# Nanobody design against a Streptomycetaceae DUF2690 domain-containing protein

Target, a DUF2690 domain-containing protein: MPSLTRRLGTTGAVMALAASGLLFGTASPASAAAGCYGPECNGRNPADTSCANDARTIDTTWTQVELRYSPSCRAAWARRVGGINGGTDTLWVENSKGTAYSVDVPSNASGNYFTAMVDDKDLWARACDNLGSDGGYNCTSKY

Starting nanobody, numbered sequentially along the chain: QVQLQESGGGLVQPGGSLRLSCAASGTIDSGRLAGWYRQAPGKERELVASIYFGDNTEYAESVEGRFTISRDNVKNTLYLQMNSLKPEDTAMYYCRDIKSNSWGQGTQVTVSS

Computed backbone of the complex, before any changes:
């Protein structure tokens, strides 16, 4: 059994009015952050949308790059937790239309690094980094 | 900030060749991700060729075997060698740097007799 108390997401409560009680509708609806769908998601930060709420990891590389996919948004992005020793690397996502976004991950970084989203509606997407052998690159499968 | 300028387009007969250049005015790392795109009148912009870390390349099926993407990191220039040109290759061609999300202004390629 989970020993951790399941907490309400009350920390994100902004201001409104305390008179309406303990909960604001905004805590659980990160859906107040605009949703997007397919092409509308290109270039959007997944953390600023509802897409992260239903995202799942489709595939993971040996260098721990994840292809994240939101069924409700039909959009994908690349994510990795932490850096790899040996210098800064580039993490990117791309789709079959050639839309792509990247982020740099510093050496020995901790925490999450993730890209903006690409449209993955009736397209394929993949997530990659530049840690391939002989100066190449390494990618997830395409979805 | 990276600014991109395409050149080398023009009018060419079917079967001819052109070499497009994309000069970058900003700092370009040896590991940059870049590509060539094209847009024909009335059509969506489409990816033509990509170059990745380690100079690995990928091509759209319609141009594979005829087009070659390459780069010169000393000159900060991306190239597209286009051979065996067909009327279907007529389009405005754009280069893009993925890391800076920069696009060039385009260069017109017209293949007709």
């Amino acid at each position: 059994m989970p020993s951790l108390t399941r907490r309400l997401g009350t920390t994100g409560a902004v201001m409104a009015l305390a008179a309406s009680g303990l909960l604001f509708g905004t805590a659980s609806p990160a859906s107040a952050a605009a949703g997007c769908y397919g092409p509308e998601c290109n270039g959007r930060n997944p953390a600023d949308t509802s897409c992260a709420n239903d995202a799942r990891t489709i595939d993971t590389t040996w260098t721990q790059v994840e292809l994240r996919y939101s069924p409700s948004c039909r959009a994908a992005w690349a994510r990795r937790v932490g850096g790899i020793n040996g210098g800064t690397d580039t993490l990117w996502v791309e789709n079959s239309k050639g839309t792509a976004y990247s982020v740099d991950v510093p050496s020995n970084a901790s925490g999450n690094y993730f890209t903006a989203m690409v449209d993955d509606k009736d397209l394929w997407a993949r997530a990659c980094d530049n840690l391939g052998s002989d100066g190449g690159y390494n990618c997830t499968s395409k979805y | 900030q990276v600014q991109l300028q395409e050149s080398g387009g023009g009018l060419v007969q079917p079967g001819g060749s052109l070499r497009l250049s994309c000069a970058a005015s900003g700092t370009i790392d040896s590991g940059r991700l870049a590509g060539w795109y094209r847009q024909a009148p009335g059509k969506e912009r489409e990816l033509v060729a990509s170059i990745y870390f380690g100079d690995n390349t990928e091509y759209a099926e319609s141009v594979e075997g005829r087009f070659t993407i390459s780069r010169d990191n000393v000159k900060n220039t991306l190239y597209l060698q286009m051979n065996s040109l067909k009327p279907e290759d007529t389009a405005m061609y754009y280069c893009r740097d993925i890391k800076s999300n920069s696009w060039g202004q385009g260069t017109q390629v017209t293949v007709s007799s």

All structures and effects on binding here were computed, with each outcome reflecting how a predicted interface was judged and none coming from experiment.

## 1. Gly54Asn

Gly54Asn, in the nanobody's CDR2, came out behind the starting design in the prediction. Gly54 had formed a backbone-to-backbone hydrogen bond with Gly135 in a target loop. Asn54 lay against target Gly135 and Gly136, but the bond was gone and the nanobody shifted on the target. Glycine probably allowed a close approach that a side chain obstructed. The starting design remained the running best.

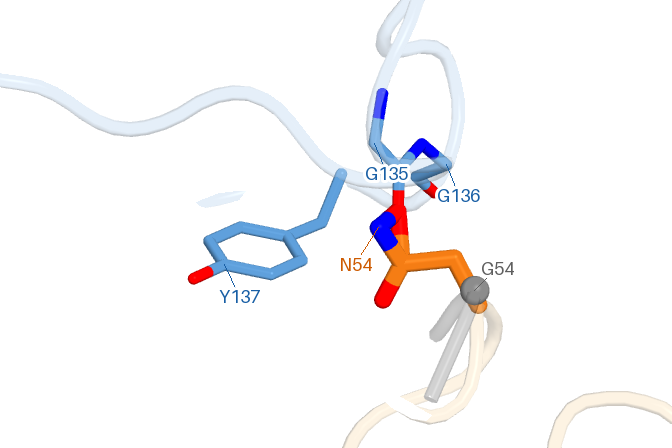
Gly54Asn near target Gly135, Gly136 and Tyr137, with the old side chain in gray, the new one in orange and target residues in blue. Here and below, any dashes link polar atoms that lie close in one sampled model; some don't hold up in repeat predictions, and the text doesn't count them.

## 2. Asn56Phe

The calculation strongly disfavored Asn56Phe, and the mutant was dropped. Asn56 in CDR2 had rested against target Tyr137, whereas with phenylalanine the nanobody could not be placed reliably. Neighboring aromatic rings can stack, but there may have been too little room here for a large, rigid group.

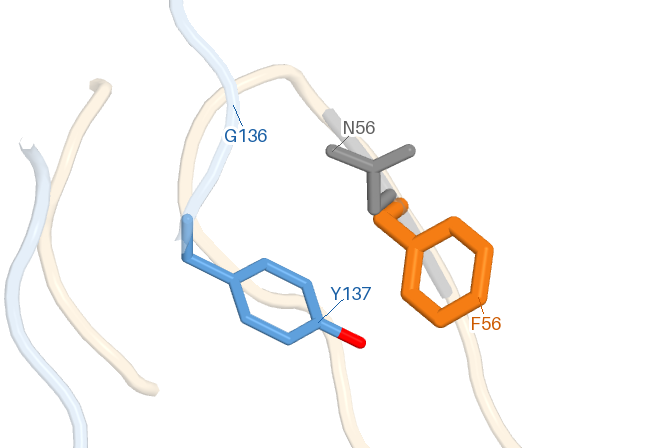
Asn56Phe with target Gly136 and Tyr137.

## 3. Asn56Gly

Asn56Gly came out ahead in the prediction and became the running best. Unlike the asparagine, Gly56 only grazed target Tyr137, while Lys99 in CDR3 gained a contact with target Thr90. Removing the side chain may have eased crowding or freed the CDR2 backbone, letting the rest of the nanobody settle better.

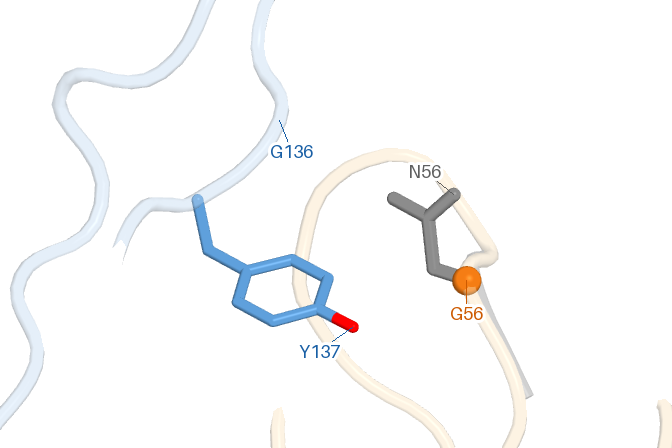
Asn56Gly beside target Gly136 and Tyr137.

## 4. Lys99Arg

Lys99Arg fell far behind the running best in the prediction and was not kept. In CDR3, Lys99 had made a salt bridge with target Asp104 and had both touched and hydrogen-bonded to target Thr90. The mutant gave no dependable model of the complex. Arginine preserved the charge, so its longer reach and broad, flat tip were the likelier problems.

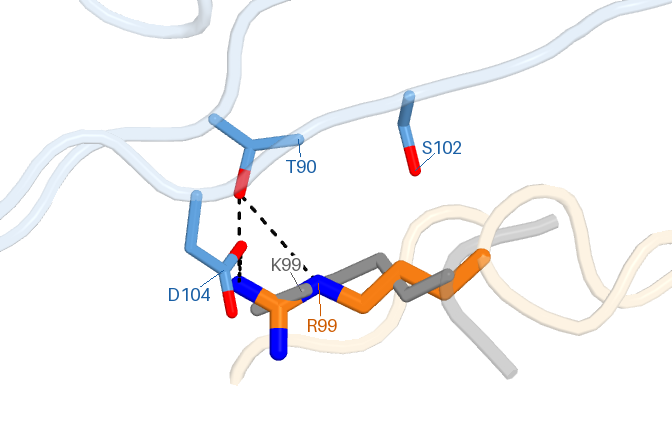
Lys99Arg with target Thr90, Ser102 and Asp104.

## 5. Gly31Leu

The calculation favored Gly31Leu, which joined Asn56Gly in the running best. Neither glycine nor leucine at this CDR1 position made a consistent contact with the target, so the contacts did not explain the gain. Leucine restricts the backbone more than glycine does and might have steadied the loop.

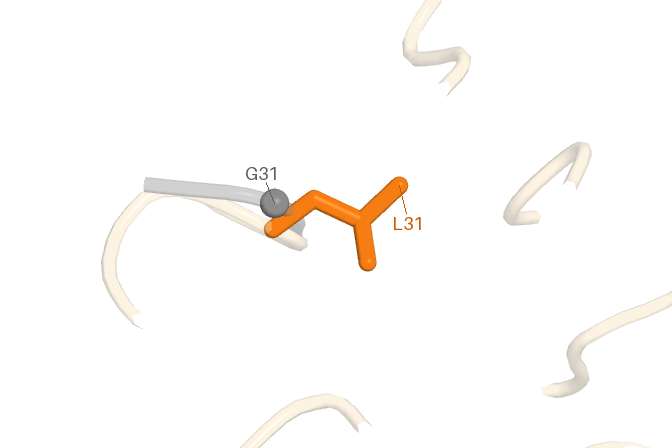
Gly31Leu, with no target residue close enough to be drawn.

## 6. Phe53Val

Phe53Val was heavily disfavored by the calculation, leaving the running best unchanged. The ring of Phe53 in CDR2 had lain against target Thr90 and Trp92 on a strand and Asn130 and Gly136 in a loop. With valine, the nanobody's position became uncertain. Though still hydrophobic, the short, branched side chain probably could not span this patch.

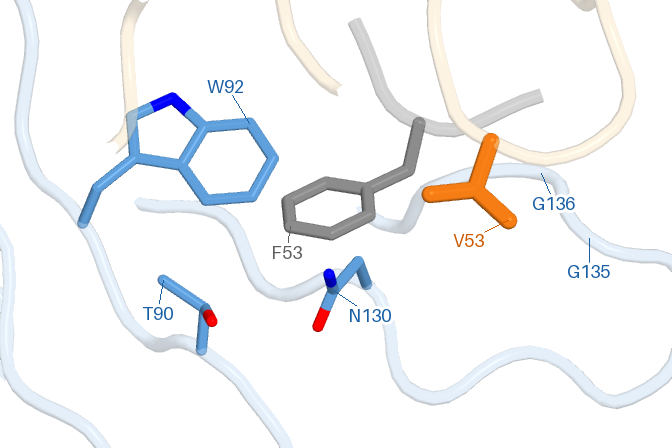
Phe53Val among target Thr90, Trp92, Asn130, Gly135 and Gly136.

## 7. Arg96Leu

With Arg96Leu, the design came out well behind in the prediction, and arginine was retained. Arg96 in CDR3 had hydrogen-bonded to the backbone of target Ala100, and the mutant yielded no trustworthy arrangement. Leucine's side chain cannot donate a hydrogen bond, so the mutation likely removed an anchor to that strand, although it also removed a charge.

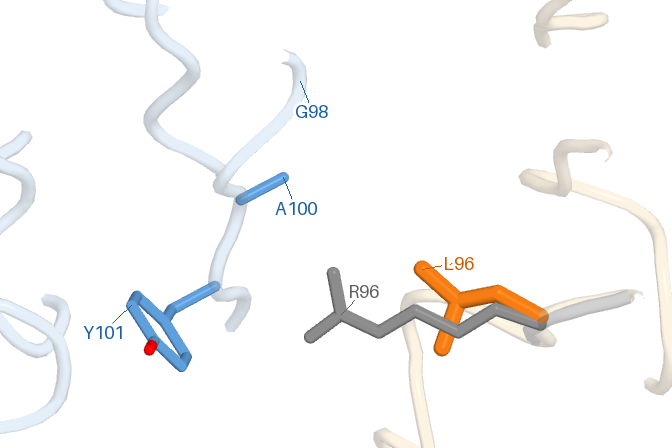
Arg96Leu laid onto the earlier design's pose, with target Gly98, Ala100 and Tyr101.

## 8. Phe53Asn

The calculation disfavored Phe53Asn by a wide margin, and it was set aside. Phenylalanine's contacts with target Thr90, Trp92, Asn130 and Gly136 gave way to an unreliable model. A small amide could in principle pair with the threonine or asparagine, but it apparently could not replace the ring's broad nonpolar surface.

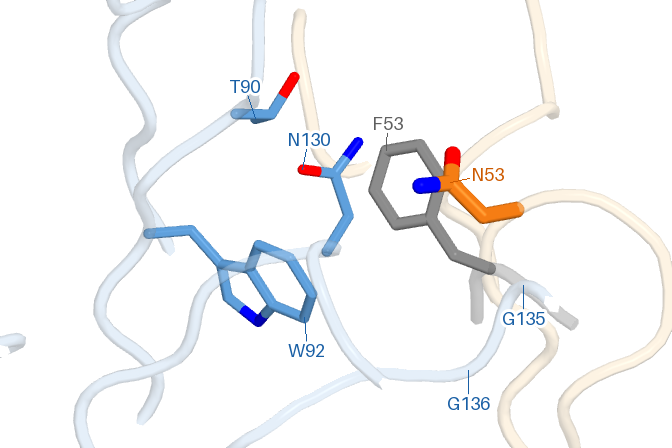
Phe53Asn with target Thr90, Trp92, Asn130, Gly135 and Gly136.

## 9. Tyr52Leu

Tyr52Leu came out behind the running best in the prediction and was discarded. Tyr52 in CDR2 had touched target Trp92, Glu94 and Tyr137 and hydrogen-bonded to Glu94. Leu52 kept only the Tyr137 contact, and the nanobody's Glu58 now sat near target Glu94, bringing two negative charges together. The lost ring contacts, the missing hydroxyl and this repulsion could all have contributed.

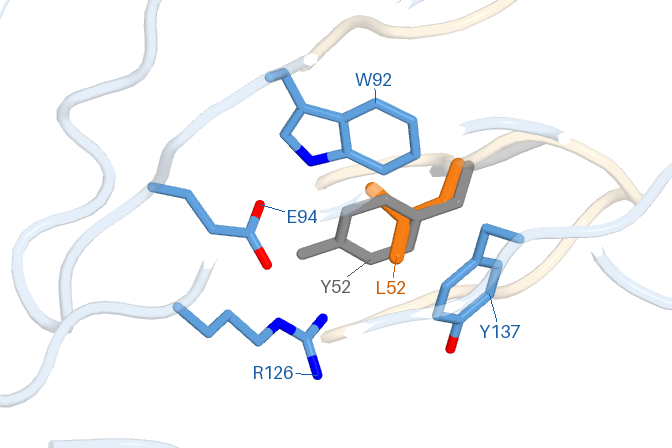
Tyr52Leu near target Trp92, Glu94, Arg126 and Tyr137.

## 10. Tyr52Trp

Tyr52Trp was sharply disfavored by the calculation, so tyrosine stayed. Where Tyr52 had fitted against target Trp92, Glu94 and Tyr137, the tryptophan mutant had no well-determined placement. The larger ring system was probably hard to accommodate, and its NH would not sit where the hydroxyl had met Glu94. Taken with leucine, this suggested a need for both tyrosine's size and its polar tip.

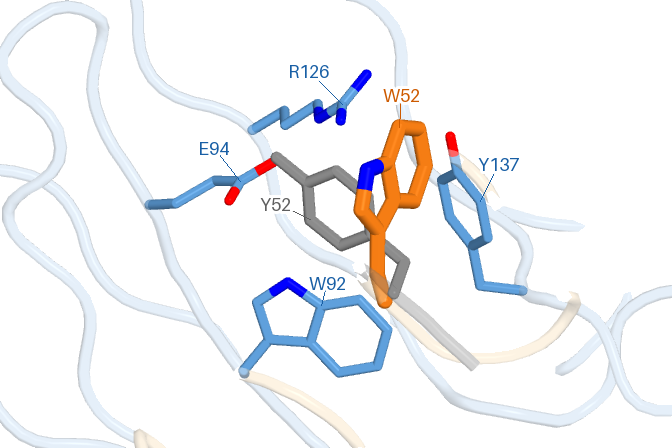
Tyr52Trp laid onto the earlier design's pose, with target Trp92, Glu94, Arg126 and Tyr137.

## 11. Gly56Met

In the prediction, Gly56Met came out behind, and glycine was kept. Met56 made fuller contact with target Tyr137, and new hydrogen bonds joined nanobody Arg32 to the backbone of target Ser133 and nanobody Glu58 to Tyr137. However, the nanobody lost the backbone bond from Gly54 to target Gly135 and the hydrogen bond from Lys99 to target Thr90. The new contacts seemed not to make up for those displaced.

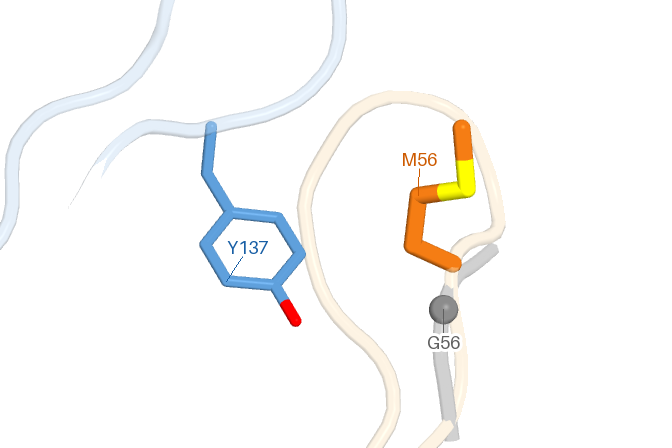
Gly56Met next to target Tyr137.

## 12. Gly56Leu

The calculation placed Gly56Leu far behind the running best, and it was not carried forward. Leu56 pressed against target Tyr137, which glycine had scarcely reached, and nanobody Lys99 again lost its hydrogen bond to target Thr90. These changes alone did not explain the size of the drop. Bulk appeared costly here, with flexible methionine perhaps easier to accommodate than branched leucine or rigid phenylalanine.

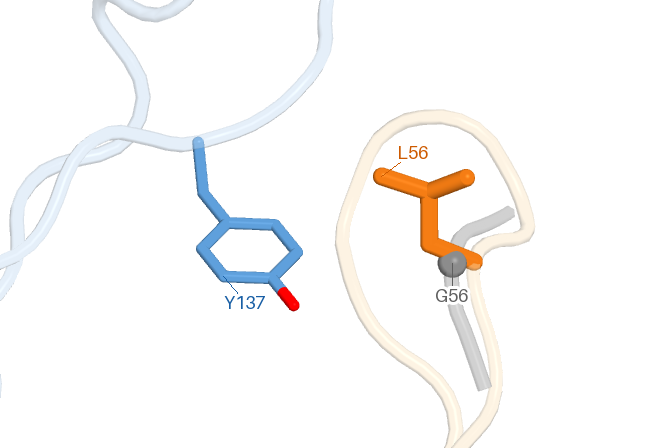
Gly56Leu next to target Tyr137.

## 13. Phe53Ala

Phe53Ala was strongly disfavored by the calculation and was dropped. Cutting the side chain to a methyl group removed the ring that had touched target Thr90, Trp92, Asn130 and Gly136, and no credible complex emerged. Alanine, valine and asparagine fared alike despite their differing polarity, which pointed to the ring's size and shape as the requirement.

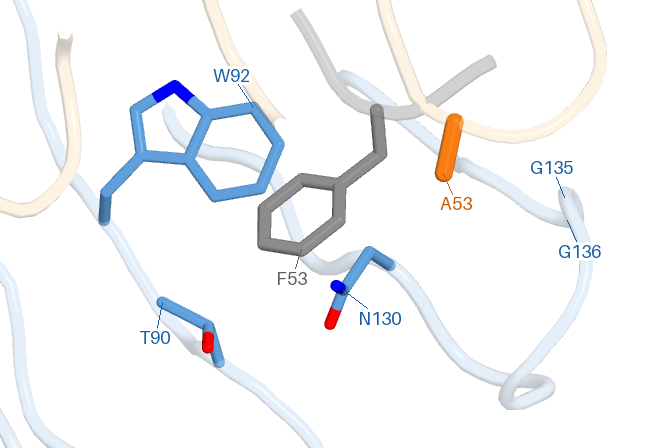
Phe53Ala with target Thr90, Trp92, Asn130, Gly135 and Gly136.

## 14. Leu33Tyr

For Leu33Tyr, the prediction came out far behind, and the running best stood. Leu33 in CDR1 had made a hydrophobic contact with target Trp92, but with tyrosine the nanobody's placement was unclear. Nanobody Tyr52 and Phe53 already lay against that tryptophan, so another ring may have overcrowded it.

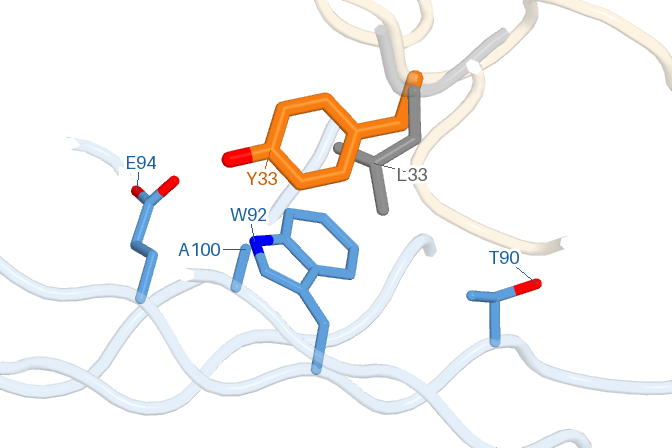
Leu33Tyr laid onto the earlier design's pose, with target Thr90, Trp92, Glu94 and Ala100.

## 15. Leu33Ala

The calculation weighed heavily against Leu33Ala, and leucine was retained. The mutant could not be modelled on the target with confidence, probably because alanine was too short to reproduce leucine's contact with target Trp92. Together with the tyrosine result, this suggested a space suited to a medium-sized hydrophobic side chain.

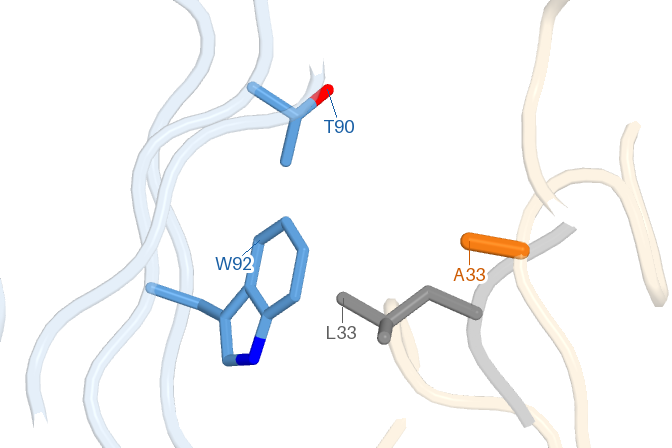
Leu33Ala near target Thr90 and Trp92.

## Final design

The best design overall was Gly31Leu/Asn56Gly. It came out far ahead of the starting nanobody in the prediction, and its interface was modelled with confidence.

Final sequence: QVQLQESGGGLVQPGGSLRLSCAASGTIDSLRLAGWYRQAPGKERELVASIYFGDGTEYAESVEGRFTISRDNVKNTLYLQMNSLKPEDTAMYYCRDIKSNSWGQGTQVTVSS

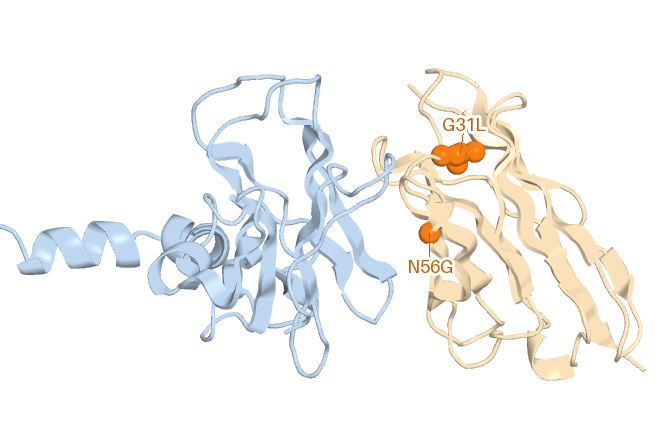
The whole final complex, with the target in pale blue, the nanobody in pale orange and the changes at positions 31 and 56 as orange spheres.

## What the target wants from a binder

The predictions favored a closely fitted group of side chains around target Trp92: a medium-sized hydrophobic leucine at nanobody position 33, a tyrosine at 52 that also hydrogen-bonded to target Glu94, and a phenylalanine at 53 that reached target Thr90, Asn130 and Gly136. Along the target loop from Gly135 to Tyr137, they favored glycine at nanobody position 54, for the backbone hydrogen bond, and at 56, apparently for clearance. Leucine was preferred to glycine at 31 without a steady target contact.

Among the polar contacts, the calculation favored nanobody Arg96 for the backbone of target Ala100, and nanobody Lys99 for target Asp104 and Thr90. The final model also paired nanobody Glu58 with target Arg126, Ile98 with target Ala100, and framework residues Tyr37 and Leu47 with target Gly98, though these positions were never varied.

The predictions argued against adding a side chain at 54, bulk at 56, shrinking Phe53, or making Leu33 or Tyr52 larger or smaller. They also disfavored trading Arg96 for a nonpolar residue, and even the charge-preserving swap of Lys99 to arginine.